Biochemist: A tyrosine on one of the target's helices meets all three binding loops of this nanobody. The target is a bacterial RelE/StbE family addiction module toxin.

Its sequence is: MAKYKLAYLHPAETDILGIVRFHAEQVGPASAREIYRSIREQIGRLQDFPMLGPIHPDPELAALNYRKLVLTKTYVAVYRLIDDTVTIYRVVNGKTDYPKLLK

The starting nanobody is: QVQLVESGGGLVQPGGSLRLSCAASGFRVRFAHMTWVRQAPGKGPEWIAVIDIFGDIRRTDSTKGRFTISRDNAKNTLYLQMTSLKPEDTALYYCAKLGLFTFAIEYRGPGTQVTVSS

This is the structural model for those sequences.
Amino acid sequence: MAKYKLAYLHPAETDILGIVRFHAEQVGPASAREIYRSIREQIGRLQDFPMLGPIHPDPELAALNYRKLVLTKTYVAVYRLIDDTVTIYRVVNGKTDYPKLLK
Amino acid sequence: QVQLVESGGGLVQPGGSLRLSCAASGFRVRFAHMTWVRQAPGKGPEWIAVIDIFGDIRRTDSTKGRFTISRDNAKNTLYLQMTSLKPEDTALYYCAKLGLFTFAIEYRGPGTQVTVSS
């Protein structure tokens, strides 16, 4: 199988940096390093297994072929597979009303 | 708007020292992976050193520890301290902001020329 390309929209990178900063400030530097590594590793799996995240359960996001990948107990990535490219749109706290931000 | 502007290059004799500066605007160097790259005429780009968002440093073996990357978060500036300069170090030196997970160059400056000659 050919490897898929991985791309990040600017909002997704901003999301990730915000998460890393939050962990650094509120938990500590070791937590910041760990959350960075965990997010990078989980998203990196999409290059081999782009359908690892199921179609997003929100009906409007599902209609647009968004997928949801659980990254940690707290965080999810919202992405799409178009042709050979996995594009990460957002990385958010999965317990918030984040689908509203994507509409 | 992201902008990177290098300075501190020039003509220097072999064995000399230079400190290159990279003034950043539009983002915080503290929260970015930053790198110095050089490119000699007719050659491809060569990574010199990287400082990551955690402050960890990686350097190319080819400079044998003569070049040190650092940053001043208060001044939002990246530095490259160069010592024991050799003619083979002659190149255009530029700083760059790397992608958070890709480590690919997202933005670079125009560069500053370093020429090491007798």

Structural biologist: That is the target's Y36, numbering sequentially along each chain rather than by an antibody scheme. Around it lie hydrophobic I16, L17 and V20 and charged E13, R33 and R40. All structures and binding effects here are computed estimates that experiments would have to confirm.

Biochemist: The first candidate is H33W in the nanobody's CDR1, where histidine hydrogen-bonds to that tyrosine. What happens?

Structural biologist: The modelled interface deteriorates sharply, so we keep the starting design. No reliable binding arrangement emerges, which leaves the cause uncertain, but tryptophan may be too bulky to preserve the bond.

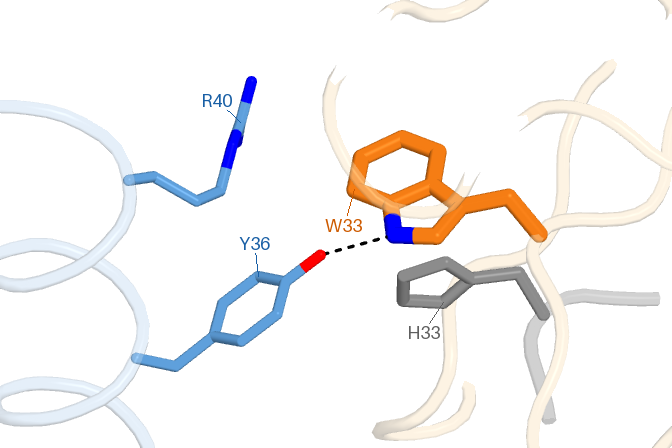
H33W is shown with the old side chain in gray, the new one in orange, and target residues Y36 and R40 in blue. Each close-up shows one of several predicted models, with close polar atoms joined by dashes; the text counts only contacts that most of the models share.

Biochemist: What about F101M in CDR3? The phenylalanine packs against the target's Y8, I16, Y36, I39 and R40.

Structural biologist: Here the modelled interface improves, making this the best design so far. Methionine gives up I39 but keeps the other contacts, including a backbone hydrogen bond to R40. Its flexible chain probably fits this space more comfortably than a rigid ring.

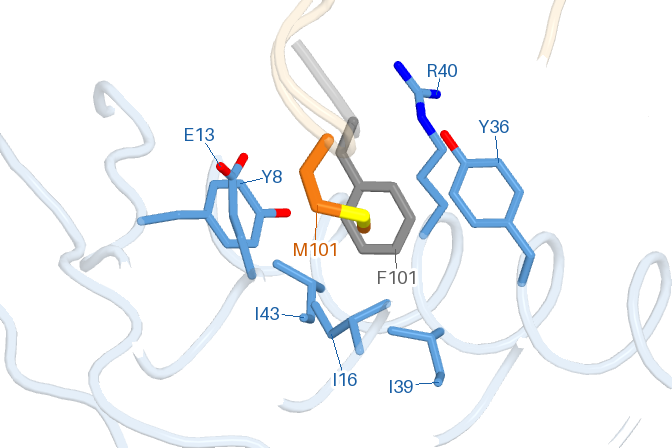
F101M is shown among target residues including Y8, I16, Y36, I39 and R40.

Biochemist: On that background comes D56Y+T102W. In CDR2, D56 forms a salt bridge with target R33, while T102 in CDR3 rests against target Y8.

Structural biologist: The modelled interface deteriorates badly, and neither mutation stays. Tyrosine merely packs against R33, tryptophan contacts target L6 instead of Y8, and the nanobody's F54 loses its backbone hydrogen bond to R33. Losing the charge pair could matter, but the two mutations cannot be judged separately.

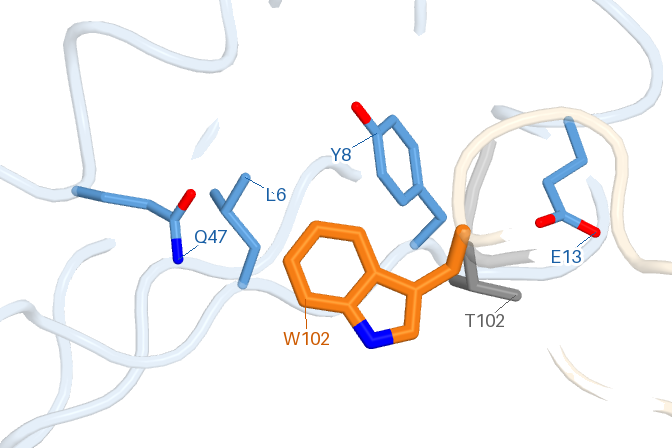
T102W appears with target residues L6, Y8, E13 and Q47.

Biochemist: G99 in CDR3 only grazes the target's E13. How does G99S fare?

Structural biologist: It improves the modelled interface and joins M101 in the best design so far. Serine hydrogen-bonds to E13, and M101 now packs there too, although the nanobody's F103 loses contact with target R40. A small hydroxyl seems well placed to engage the carboxylate.

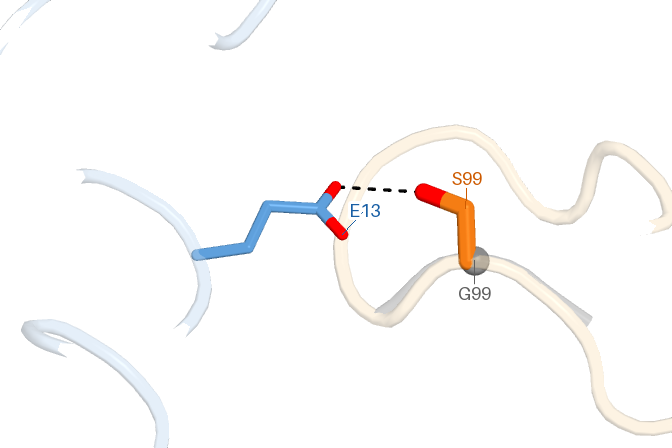
G99S is drawn beside the target's E13.

Biochemist: M101 now touches the target's Y8, E13, I16, Y36 and R40. What does M101Y do?

Structural biologist: The modelled interface deteriorates severely, so methionine stays. The nanobody cannot be placed with confidence, so I can only suggest that a rigid ring with a polar tip fits poorly here.

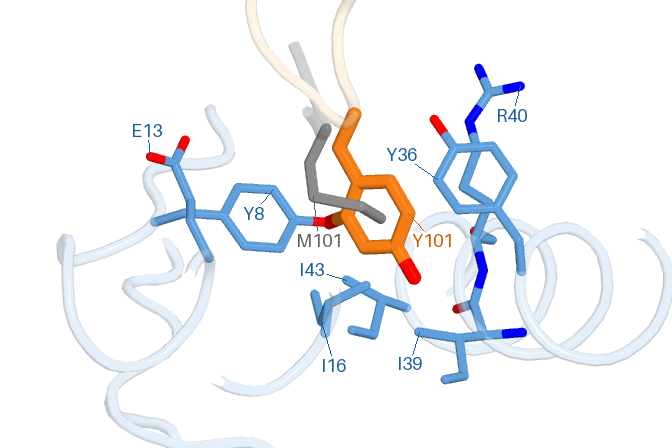
M101Y appears among target residues including Y8, E13, I16, Y36 and R40.

Biochemist: And I53W in CDR2? At this stage the isoleucine just brushes target V20.

Structural biologist: There is a large deterioration in the modelled interface, and we keep isoleucine. Tryptophan reaches the target's L17, V20 and R21, but the nanobody's M101 loses its backbone hydrogen bond to E13. Extra bulk may gain local contact while disturbing how CDR3 sits.

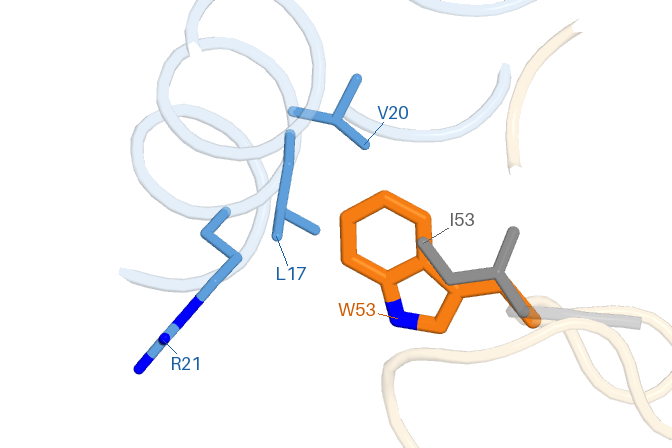
I53W is shown with target residues L17, V20 and R21.

Biochemist: L100 in CDR3 lies against the target's I16, L17 and Y36, with a backbone hydrogen bond to Y36. What about L100F?

Structural biologist: The modelled interface deteriorates, so leucine remains. Phenylalanine keeps those interactions and adds target V20, so the contacts alone don't explain the result. Its flat ring may match this surface less well.

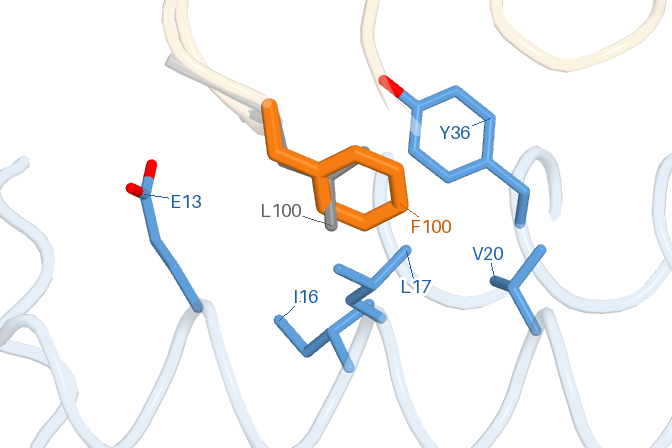
L100F is drawn with target residues E13, I16, L17, V20 and Y36.

Biochemist: Next is F54R in CDR2, where the ring sits against the target's V20, A32, R33 and Y36.

Structural biologist: This candidate is dropped because the modelled interface deteriorates greatly. Arginine retains R33 and Y36 but loses V20 and A32, and its positive charge lies near R33. The nanobody's H33 and I53 gain packing against Y36 while M101 loses it. Lost hydrophobic contact and repulsion probably both contribute.

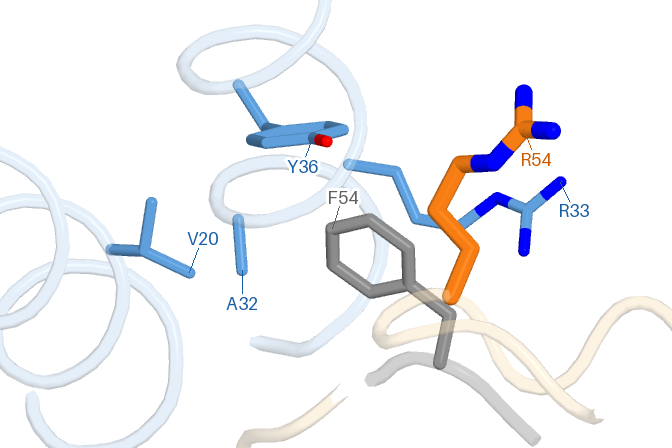
F54R appears beside target residues V20, A32, R33 and Y36.

Biochemist: M101F restores the starting residue, now alongside S99. Besides its packing, methionine has backbone hydrogen bonds to the target's E13 and R40.

Structural biologist: The modelled interface deteriorates markedly, and M101 is retained. Phenylalanine regains target I39 but loses both the packing and the bond with E13, while the nanobody's T102 leaves Y8. As with tyrosine, a ring seems less suitable than a flexible chain.

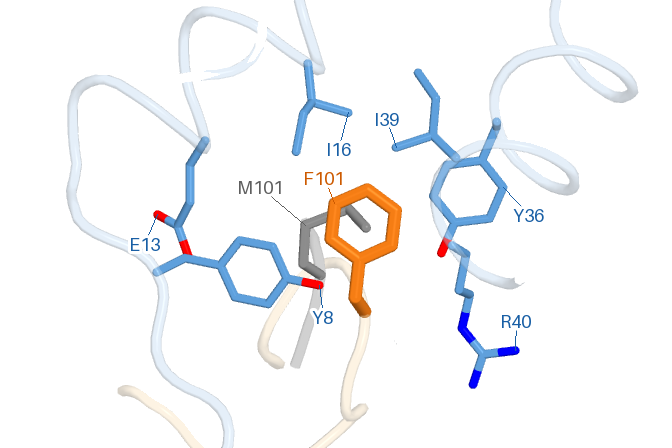
M101F is shown amid target residues Y8, E13, I16, Y36, I39 and R40.

Biochemist: How about I53L, at the position that skims target V20?

Structural biologist: The modelled interface is essentially unchanged, so I53 stays. Leucine only brushes the target's L17 and V20, and the nanobody's L100 gains contact with E13. A similarly sized side chain appears tolerable where tryptophan is not.

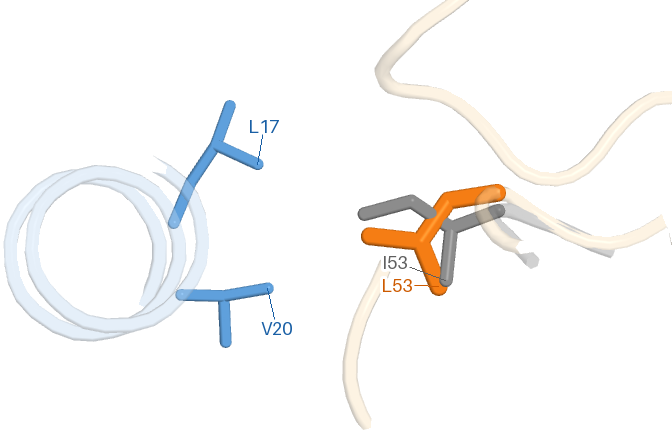
I53L is drawn next to target residues L17 and V20.

Biochemist: F54E puts an acid in place of the ring that touches the target's V20, A32, R33 and Y36. What follows?

Structural biologist: The modelled interface deteriorates, though less than with arginine, and F54 remains. Glutamate forms salt bridges with the target's R33 and R37, yet V20 and A32 are lost again, as is M101's packing against Y36. Complementary charge apparently cannot make up for the ring.

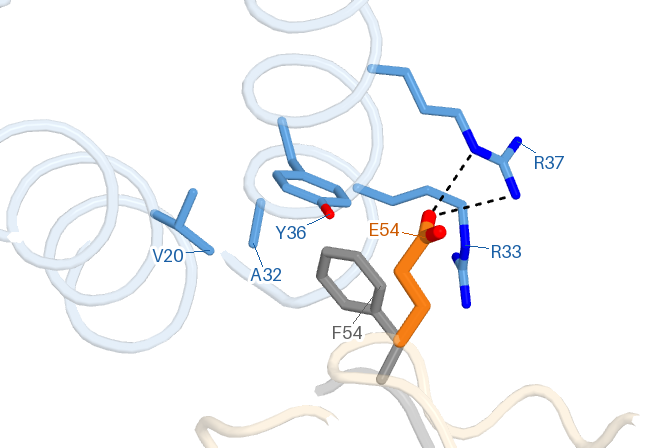
F54E appears with target residues V20, A32, R33, Y36 and R37.

Biochemist: Consider S99Y+M101E. Serine hydrogen-bonds to target E13, and methionine lies among Y8, E13, I16, Y36 and R40.

Structural biologist: Together they make the modelled interface deteriorate steeply, and both are discarded. Tyrosine hardly reaches E13. Glutamate gains a salt bridge with R40 and a hydrogen bond to Y36, but stops packing against I16 and Y36. The nanobody's H33 and L100 also lose their hydrogen bonds to Y36. That disruption may outweigh the new bonds, though neither mutation can be singled out.

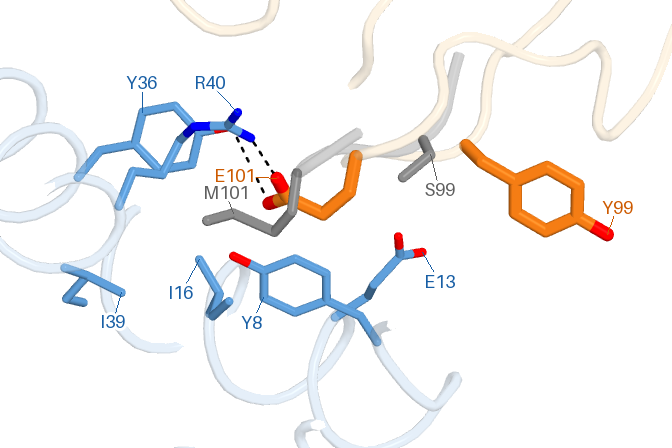
S99Y+M101E is shown with target residues Y8, E13, I16, Y36, I39 and R40.

Biochemist: What does T102I do, where threonine leans on target Y8?

Structural biologist: The modelled interface holds about level, and the mutation isn't carried forward. Isoleucine also packs against Y8, while the nanobody's S99 loses its hydrogen bond to E13. Either branched side chain seems adequate, and that serine bond may be dispensable.

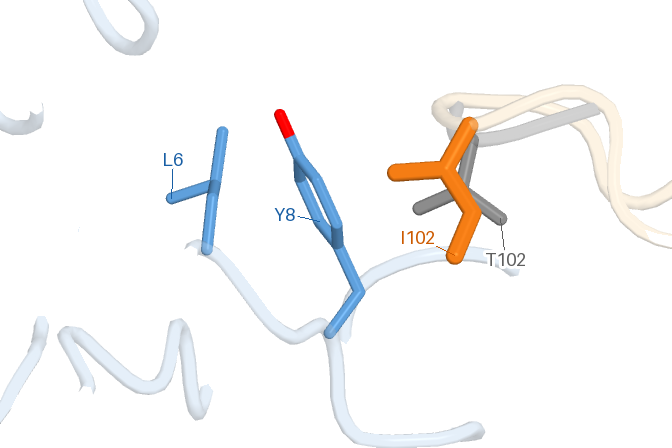
T102I is drawn beside target residues L6 and Y8.

Biochemist: And F54I, exchanging the ring against the target's V20, A32, R33 and Y36 for a branched hydrocarbon?

Structural biologist: The modelled interface deteriorates heavily, so phenylalanine stays. Isoleucine contacts R33, Y36 and R37, and the nanobody's D56 gains a salt bridge with R37. But V20, A32 and M101's packing against Y36 are lost, as with arginine and glutamate. The ring's shape and reach probably matter beyond its hydrophobicity.

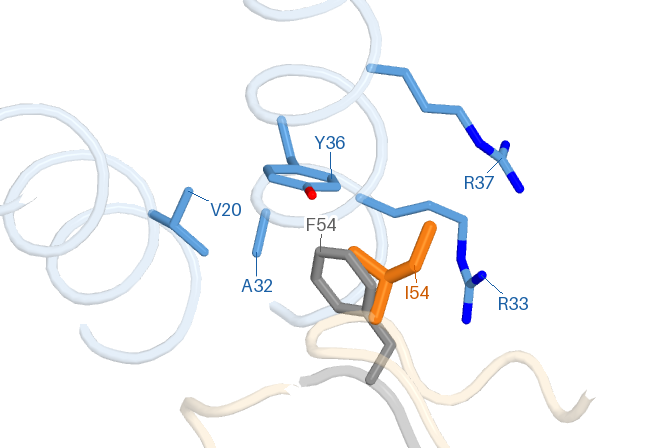
F54I appears among target residues V20, A32, R33, Y36 and R37.

Biochemist: What about F31W+T102N? F31 in CDR1 currently rests against target R21, and T102 against target Y8.

Structural biologist: With this pair the modelled interface improves, giving a new best design so far. Tryptophan spans the target's L17, R21 and A24, while asparagine keeps Y8 and hydrogen-bonds to the backbone of L6. The nanobody's L100 gains packing against E13 as S99 loses its bond there. Broader packing, the new bond or both could be responsible.

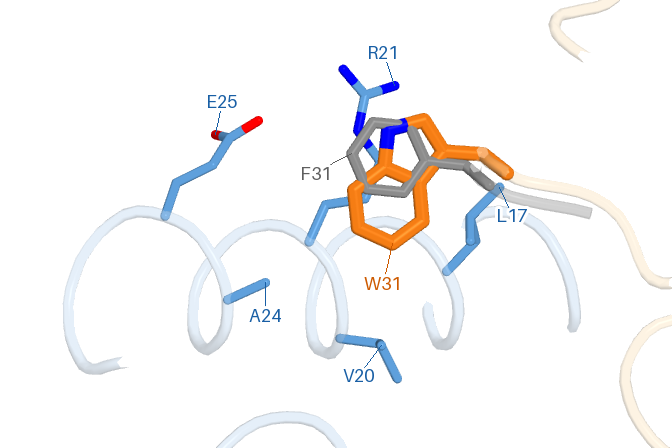
F31W is shown with target residues L17, V20, R21, A24 and E25.

Biochemist: L100 now contacts the target's E13, I16, L17 and Y36. How does L100R fare?

Structural biologist: The modelled interface deteriorates sharply, and leucine is kept. Arginine retains only the L17 packing and the backbone bond to Y36, while neighbouring M101 loses its hold on E13 and Y36. A long, charged side chain probably suits this largely hydrophobic patch poorly, even with E13 nearby.

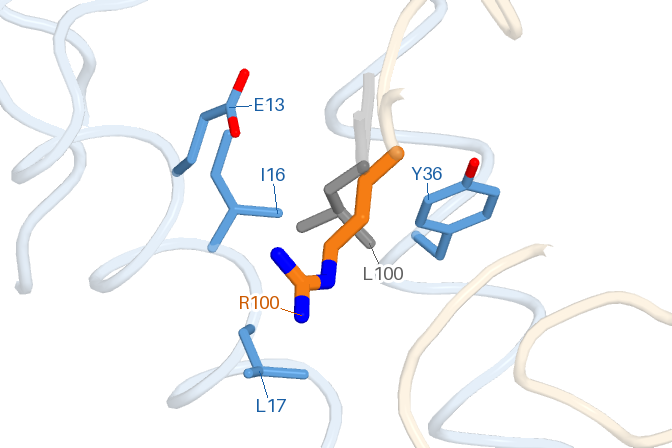
L100R is drawn with target residues E13, I16, L17 and Y36.

Biochemist: Which design is best overall?

Structural biologist: The one carrying F31W+G99S+F101M+T102N. Its modelled interface is greatly improved over the start and is predicted with confidence.

Its sequence is: QVQLVESGGGLVQPGGSLRLSCAASGFRVRWAHMTWVRQAPGKGPEWIAVIDIFGDIRRTDSTKGRFTISRDNAKNTLYLQMTSLKPEDTALYYCAKLSLMNFAIEYRGPGTQVTVSS

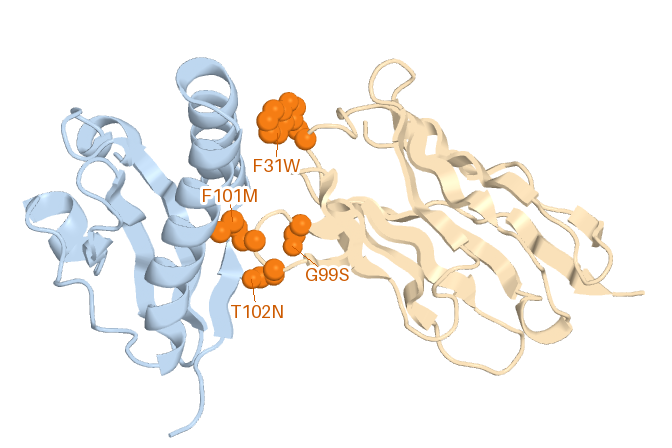
The whole final complex shows the target in pale blue, the nanobody in pale orange, and the side chains changed by F31W+G99S+F101M+T102N as orange spheres.

Biochemist: So what does this target want from a binder?

Structural biologist: The predictions favor closely fitted hydrophobic side chains around its Y36: an aromatic ring at nanobody position 54 reaching V20 and A32, leucine at 100 against I16 and L17, and flexible methionine at 101 among Y8, I16 and R40. The nanobody's H33 hydrogen-bonds to Y36, and D56 pairs with R33. Serine is preferred to glycine at 99, although its bond to E13 doesn't persist, and W31 and N102 are favored as a pair.

They argue against tryptophan at 33 or 53, rings at 100 or 101, arginine at 100, and charged or smaller branched replacements at 54. Added contacts and salt bridges do not appear to help when the fit around Y36 or the seating of CDR3 suffers.